The target is the Up-regulated in Daf-2 domain-containing protein from Caenorhabditis brenneri.

Target sequence: MSDQPYQKAPSDLFVNERKAKVSLMNGSNILFMARVCYQYTGQTPQFSKFMVIAPGEWVTAFDPITYWTGVGTSGQIQWKIQGIRLEESHSDNDLTIKYNGKAYTHGGLMQTNGGAWMTHNLWAGDEGRWIELTLGQPNGRISSPVIGSEDWPFTDA

Starting minibinder sequence: GKSLADRLLDELDKQQANAPPKLKLSKKQKKRARRILRKVAKKTAKKVKKKVTKSNVKKLVALTIEAVLVWGDVPDEQIIDFLMAIVDLLFAD

Co-folded model of the target and the binder:
Amino acid sequence: MSDQPYQKAPSDLFVNERKAKVSLMNGSNILFMARVCYQYTGQTPQFSKFMVIAPGEWVTAFDPITYWTGVGTSGQIQWKIQGIRLEESHSDNDLTIKYNGKAYTHGGLMQTNGGAWMTHNLWAGDEGRWIELTLGQPNGRISSPVIGSEDWPFTDA
Amino acid sequence: GKSLADRLLDELDKQQANAPPKLKLSKKQKKRARRILRKVAKKTAKKVKKKVTKSNVKKLVALTIEAVLVWGDVPDEQIIDFLMAIVDLLFAD
């Protein structure tokens, strides 16, 4: 036993570090190359890799993200989806992107809400759960277990 | 001949001279774009065995300009990762 006086640890009810998992699903009918951006206030933003996501497919964006809950926390949890459409092309040349035996051209760069960070907070009950982002046109969506779903514009930049 | 880096940087200058106002980079943004393209060139030269065509160079530069303008709030490495994902797709068989 150390020489230090015994003290009880502070209550977890004030500040609790939590982790969750984040997915990105392509809810559109075209191929996308896209990623998720995540930020808790005061922390360095996290950026997933760009991933090619077929219609109806989903991928892991983060495992994990970190957030905090409890009395006295004032942080916001902020999100973006960034991406580029991949549209099938009849031409196959050095200007086209090749994927699964098909040729694609790309559209302009897209992002949620004109590039503004979008707030969707997480709670204790979200810990260890999947936070599901969906890209689509004209909206992206976030769905979290505790507070449910919220839509954001997802448009050409 | 010219290195891939020099080809990309020359094309940046060309596209900027001819760019409409909405695609003009500030001095700071152009310096950033040059730094990004040098890194992309180095990574591409190590990864890609095929010839990088004039059209490939034009596309990478155009996307770099757009990324610096549109996704300007992200660190350089995040734009480099985007461009390298494009490189991977352009040269996939």

All structures and binding changes here are computed predictions, not lab measurements.

When it comes to the first mutant, which combines V70Y, D73I, L89A and A92S in the binder, predicted binding gets far worse. In the starting design, our baseline, Val70 on helix 3 rests against the target's Ala157, and loop residue Asp73 forms a salt bridge with the target's Lys80. Leu89 on helix 4 nestles against the target's Val52 and Ile97, while loop residue Ala92 only grazes the target's Lys98. The mutant cannot be placed reliably on the target. Losing a charge pair and a hydrophobic anchor could explain that, but no single mutation can be blamed, and none is kept.

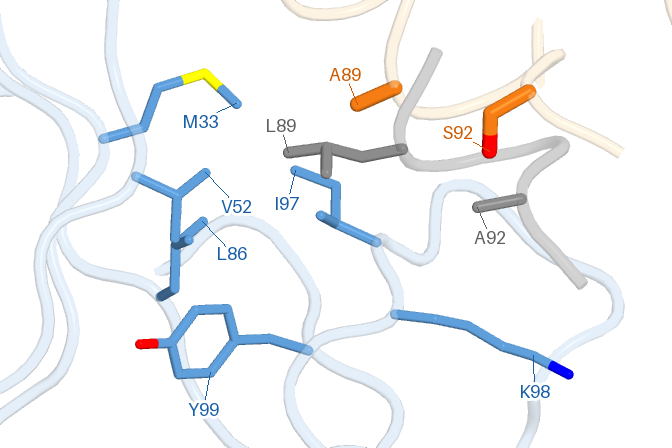
L89A and A92S near the target's Val52, Ile97 and Lys98, with old side chains in gray, new ones in orange and target residues in blue. Only one of the repeated predictions is pictured each time, with dashes for its possible hydrogen bonds; the text goes by what most predictions agree on, which may be fewer bonds.

Predicted binding after S55K, on helix 3, is on par with the baseline. The serine leans on the target's Leu95, whereas the lysine just brushes the target's Asp92 and Asn93. A positive charge near an aspartate sounds useful, but no steady salt bridge forms, and the starting design stays.

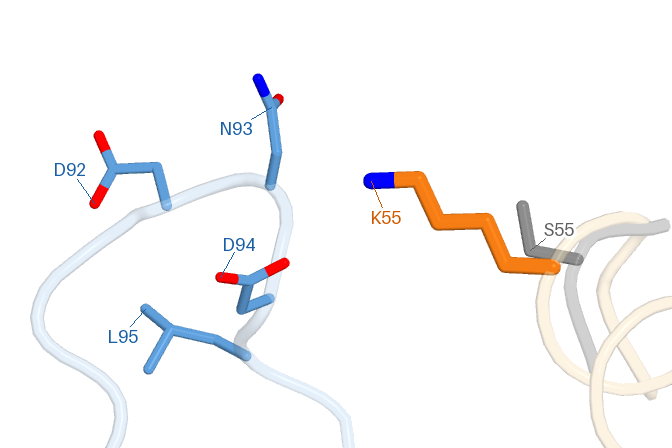
S55K beside the target's Asp92, Asn93, Asp94 and Leu95.

Here's my read on S55D with L89V: probably a large loss in affinity. No dependable bound structure emerges, so there are no new contacts to inspect. Aspartate may be repelled by the target's acidic loop around Asp94, and the shorter valine may fit poorly against the target's Val52 and Ile97. Both mutations are dropped.

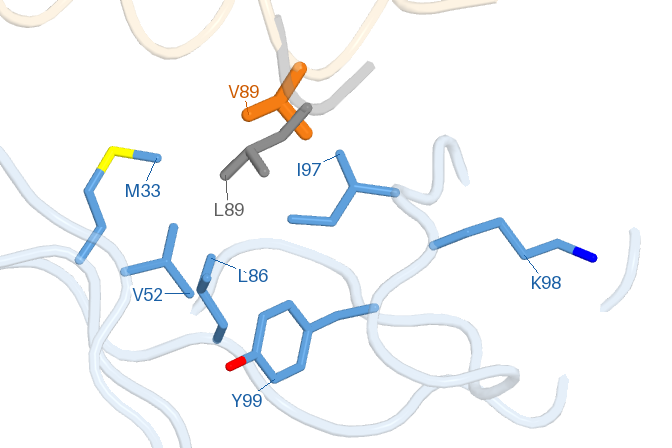
L89V among the target's Met33, Val52, Ile97 and Lys98.

N56Y, V70M, W71Y and A85W together likely make a far poorer binder than the baseline. Before the change, the binder's Asn56 hydrogen bonds to the backbone of the target's Asp94, and Val70 and Ala85 touch the target's Ala157 and Met33, respectively. Trp71, in the loop after helix 3, spreads across the target's Phe50, Gln82 and Leu109. A smaller ring there, or crowding at position 85, could be costly, but the mutant's placement is too uncertain to say. The baseline holds.

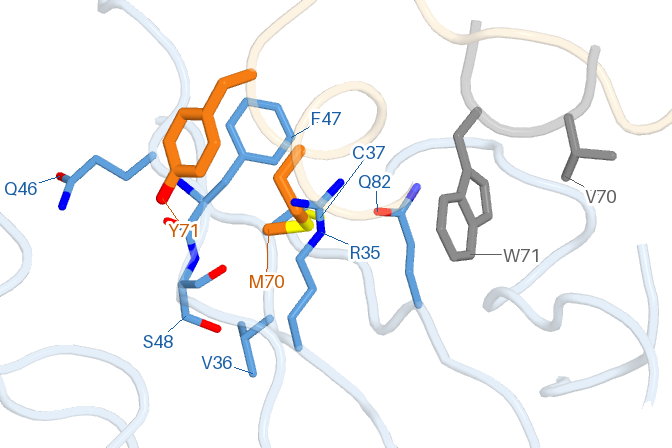
W71Y and V70M laid onto the earlier design's pose, near the target's Arg35, Phe47 and Gln82.

Next is S55K with N56Y, both on helix 3, and predicted affinity improves. Lys55 lies against the target's Leu95, as serine did. Tyr56 keeps the hydrogen bond to the backbone of the target's Asp94 and adds packing against that residue, while the binder's Phe82 picks up the target's Leu109. Since S55K alone made little difference, the tyrosine's broader surface probably supplies the gain, at least alongside Lys55. This mutant becomes the baseline.

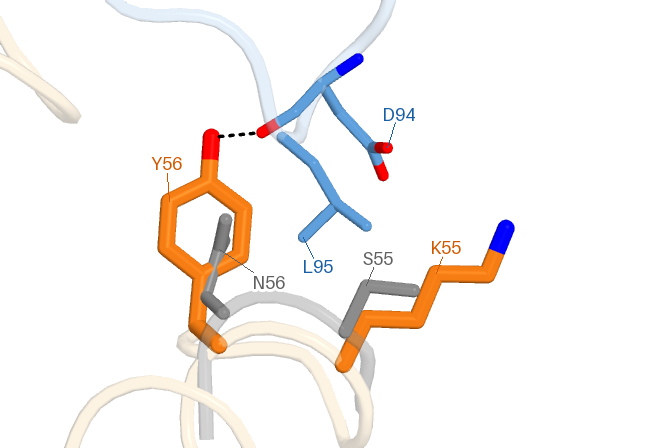
S55K and N56Y with the target's Asp94 and Leu95.

Now, with V74S, in the loop between helices 3 and 4, modelled binding gets much worse. Valine sits against the ring of the target's Phe47, and serine trades that for a hydrogen bond to the target's Arg35. The binder also loses backbone hydrogen bonds linking Val70 to the target's Gln111 and Gln78 to the target's Arg35, along with Phe82's newly gained contact. One small, neutral hydroxyl apparently cannot make up for all this, so valine stays.

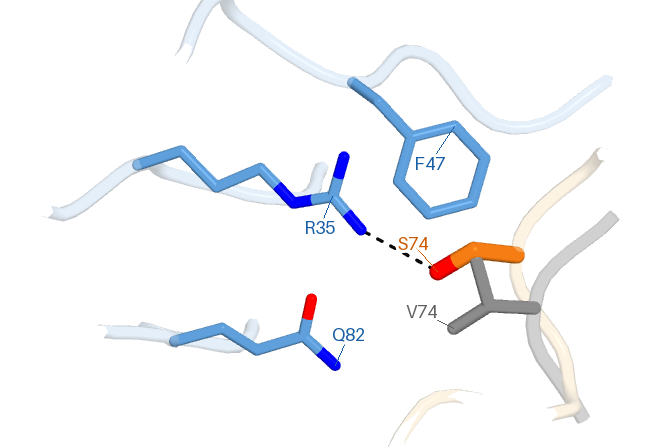
V74S near the target's Arg35, Phe47 and Gln82.

Binding after T53K is predicted to be worse than the baseline's. Thr53, in the loop before helix 3, only skims the target's Asp94, and lysine finds no lasting partner despite the nearby negative charge. The binder's Tyr56 shifts its packing from the target's Asp94 to Leu95, which the binder's Leu90 now touches too. These small rearrangements don't clearly explain the loss. The mutation is set aside.

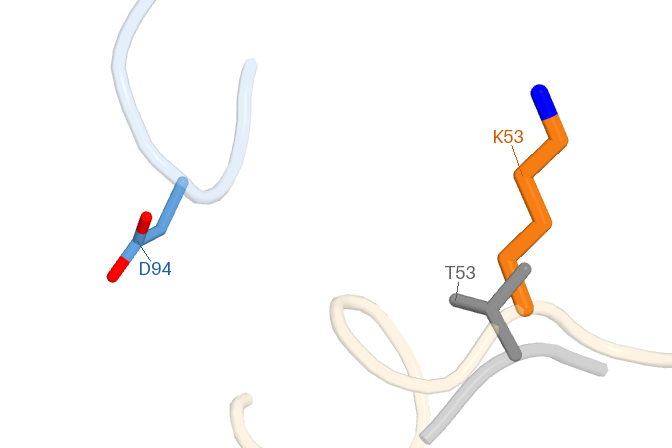
T53K and the target's Asp94.

My read on L89E, on helix 4, is a probable loss in affinity. Glutamate still reaches leucine's partners, the target's Val52 and Ile97, and even adds the target's Met33. All three are hydrophobic, though, and likely offer little to a charge drawn out of water. The binder's Tyr56 and Phe82 also lose some packing. Touching more residues is not the same as suiting them, and Leu89 remains.

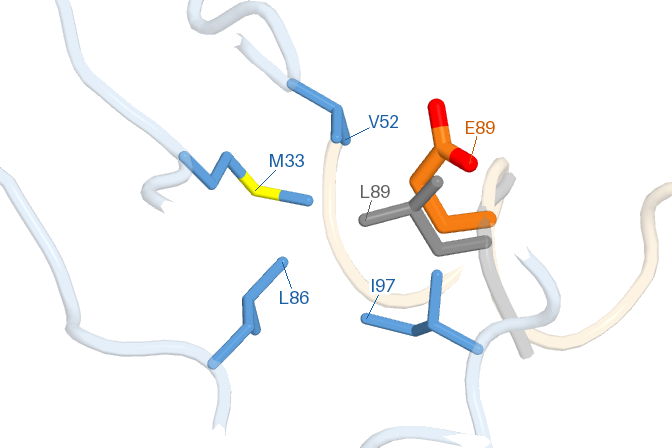
L89E among the target's Met33, Val52, Leu86 and Ile97.

K55E plus D73E likely gives a poorer binder than the baseline. Glu55 keeps the contact with the target's Leu95 but brings negative charge to an already acidic loop. Glu73 has the same charge as aspartate, yet with one more carbon it no longer pairs with the target's Lys80. The backbone hydrogen bond between the binder's Gln78 and the target's Arg35 also goes. Either mutation could be responsible, and neither is carried forward.

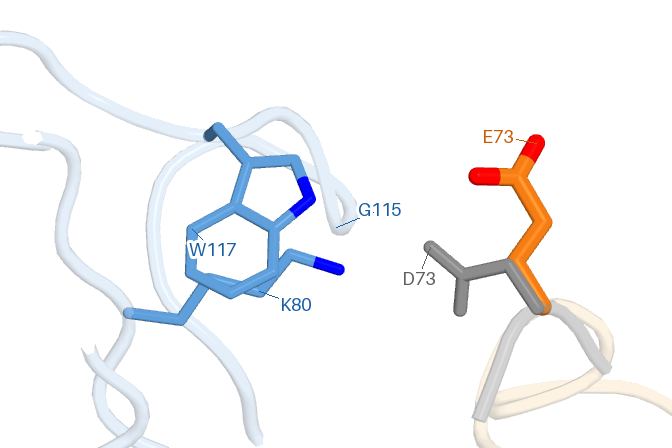
D73E near the target's Lys80, Gly115 and Trp117.

On to A85H, on helix 4, where computed affinity falls sharply. Alanine touches the target's Met33, and histidine reaches both that residue and the target's Phe50. Along the same helix, however, Gln78 loses its backbone hydrogen bond with the target's Arg35, Phe82 leaves the target's Leu109, and Leu89 leaves the target's Val52. The rigid, polar ring may wedge into this hydrophobic patch and unseat its neighbors. The baseline is unchanged.

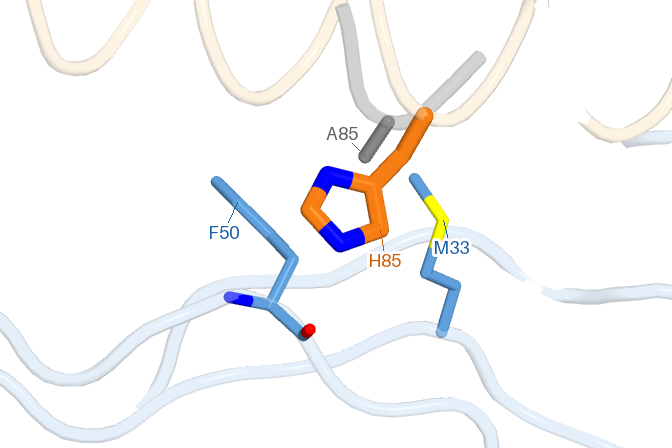
A85H beside the target's Met33 and Phe50.

As for A67V, on helix 3, predicted binding gets far worse. Alanine hardly reaches the target's Leu109, while valine makes full contact, and the binder's Trp71 gains a hydrogen bond to the target's Gln111. In exchange, the binder's Lys59 loses its hydrogen bond to the target's His106, and the backbone hydrogen bonds at Val70 and Gln78 disappear. The branched side chain may prop the helix out of position, so alanine is retained.

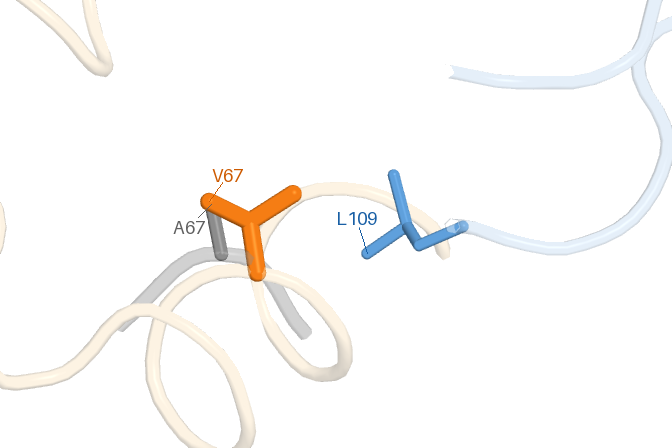
A67V next to the target's Leu109.

Expected binding after F82M and L89Q, both on helix 4, is far below the baseline's. Phe82 fills a hydrophobic patch made of the target's Met33, Phe50, Ile84 and Leu109, and methionine misses Met33. Gln89 keeps the target's Ile97 but exchanges Val52 for Met33. Contacts along helix 3 reshuffle as well. Giving up an aromatic ring while making leucine's position polar plausibly loosens the helix, although the effects can't be separated. Both are discarded.

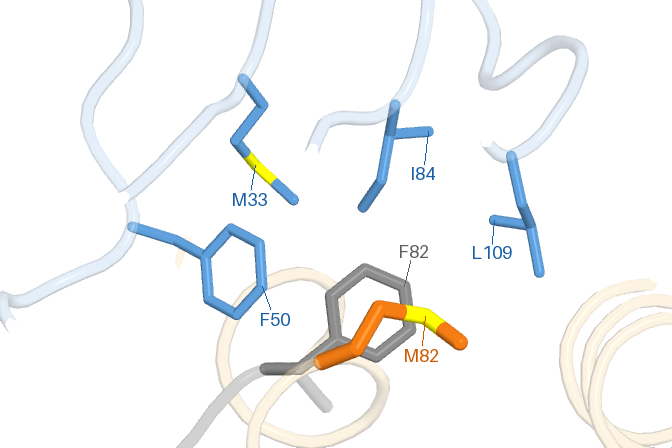
F82M among the target's Met33, Phe50, Ile84 and Leu109.

Here's how I read V74D: probably a gain in affinity. Aspartate keeps valine's contact with the target's Phe47, and adds a salt bridge to the target's Arg35 and a hydrogen bond to the target's Gln82. The contrast with serine suggests that polarity alone is not enough, and that a carboxylate supplies the charge and reach this spot needs. The binder's Asp73 lets go of the target's Lys80, and Phe82 of the target's Leu109, so neither contact seems essential. V74D joins the baseline.

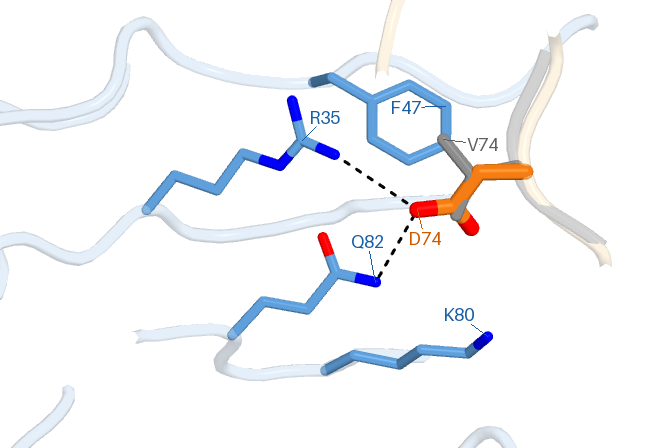
V74D with the target's Arg35, Phe47, Lys80 and Gln82.

K14E, Y56Q, A85R and L90M together likely make a better binder than the baseline. Position 14, on helix 1, has no stable target contact before or after. Gln56 preserves tyrosine's hydrogen bond and packing at the target's Asp94 but gives up the target's Leu95. Met90 on helix 4 settles against that leucine, which Leu90 only grazed. Arg85 keeps alanine's contact with the target's Met33, perhaps because a flexible chain can bend away where histidine's ring cannot.

Elsewhere, the binder's Thr53 gains a hydrogen bond to the target's Asp94, and Glu66 and Trp71 bond to the target's backbone at Leu109 and Met110, while the binder's Lys59 and Leu89 shed some packing. The credit belongs to the set, and all four enter the baseline.

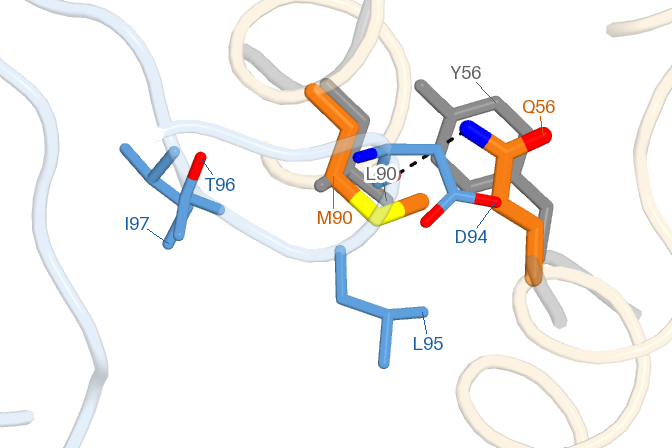
L90M and Y56Q along the target's Asp94, Leu95, Thr96 and Ile97.

Next comes L89K, and predicted affinity drops steeply. Lysine still lies against the target's Ile97, but the hydrogen bond joining this position's backbone to that of the target's Lys98 is gone. As with glutamate, a charged tip seems ill suited to this hydrophobic site. The baseline keeps its leucine.

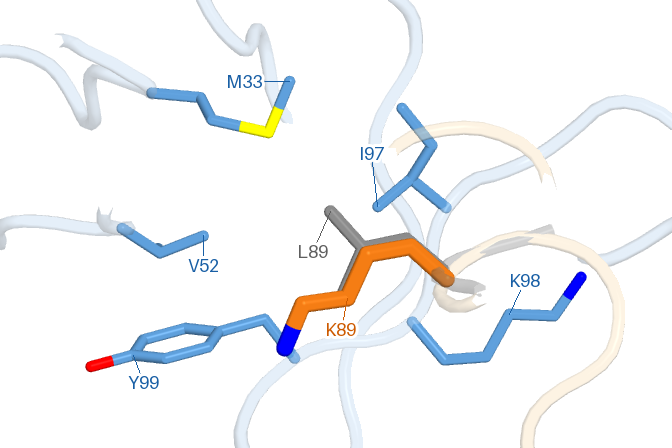
L89K near the target's Val52, Ile97 and Lys98.

When it comes to F82Y, modelled binding gets worse. Tyrosine holds on to the target's Met33, Phe50 and Ile84 but misses Leu109, which phenylalanine reaches in the current baseline. On helix 3, Lys59 comes off the target's Leu95, and Glu66 and Val70 lose hydrogen bonds to the target. The added hydroxyl is probably hard to accommodate in so nonpolar a patch, and Phe82 stays.

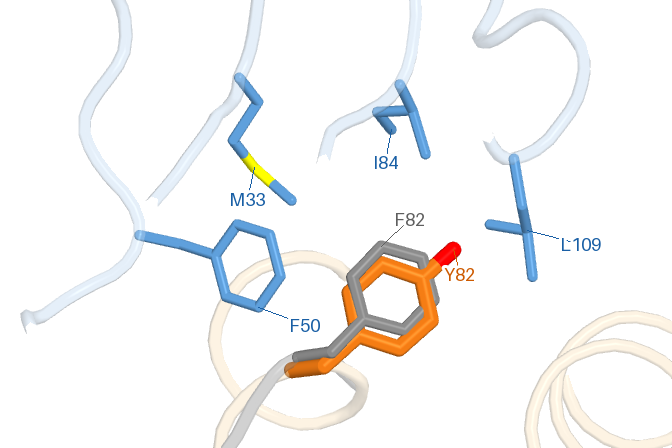
F82Y among the target's Met33, Phe50, Ile84 and Leu109.

The best design overall carries K14E, S55K, N56Q, V74D, A85R and L90M relative to the start. It is predicted to bind far better than the starting design, with a confidently modelled interface.

Final sequence: GKSLADRLLDELDEQQANAPPKLKLSKKQKKRARRILRKVAKKTAKKVKKKVTKKQVKKLVALTIEAVLVWGDDPDEQIIDFLMRIVDLMFAD

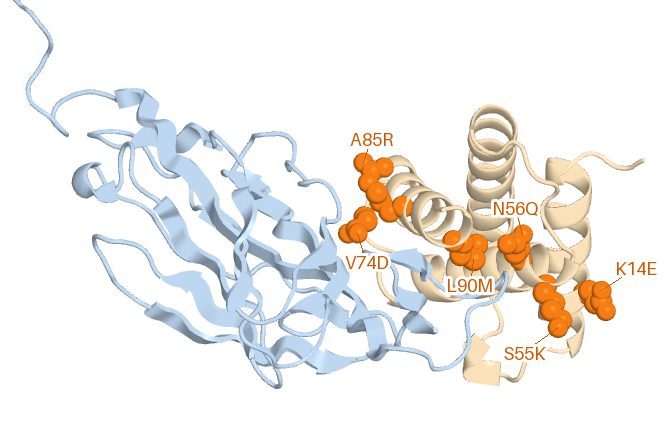
The final complex, with the target in pale blue, the binder in pale orange and side chains that differ from the start as orange spheres.

For this target, the predictions favor a hydrophobic center with well-placed polar contacts around it. On helix 4, that means phenylalanine at 82 for the target's Met33, Phe50, Ile84 and Leu109, and leucine at 89 for the target's Ile97. The binder's Trp71 covers a broad neighboring surface, though it is never changed alone. In the same loop, position 74 does best as an aspartate facing the target's Arg35 and Gln82, while Pro75 and Gln78 cover the target's Phe47.

At the target's Asp94 and Leu95, the predictions favor a side chain at binder position 56 that can both pack and hydrogen bond, such as glutamine or tyrosine. Lys55, Arg85 and Met90 also fit, with gains seen only in combination, and the binder's Lys59, Glu66 and Val70 tie helix 3 to the target through hydrogen bonds. The predictions argue against charge at binder position 89, an added hydroxyl at 82, serine at 74 and lysine at 53. They also disfavor valine at 67 and histidine at 85, where a new local contact comes at the expense of established ones across the interface.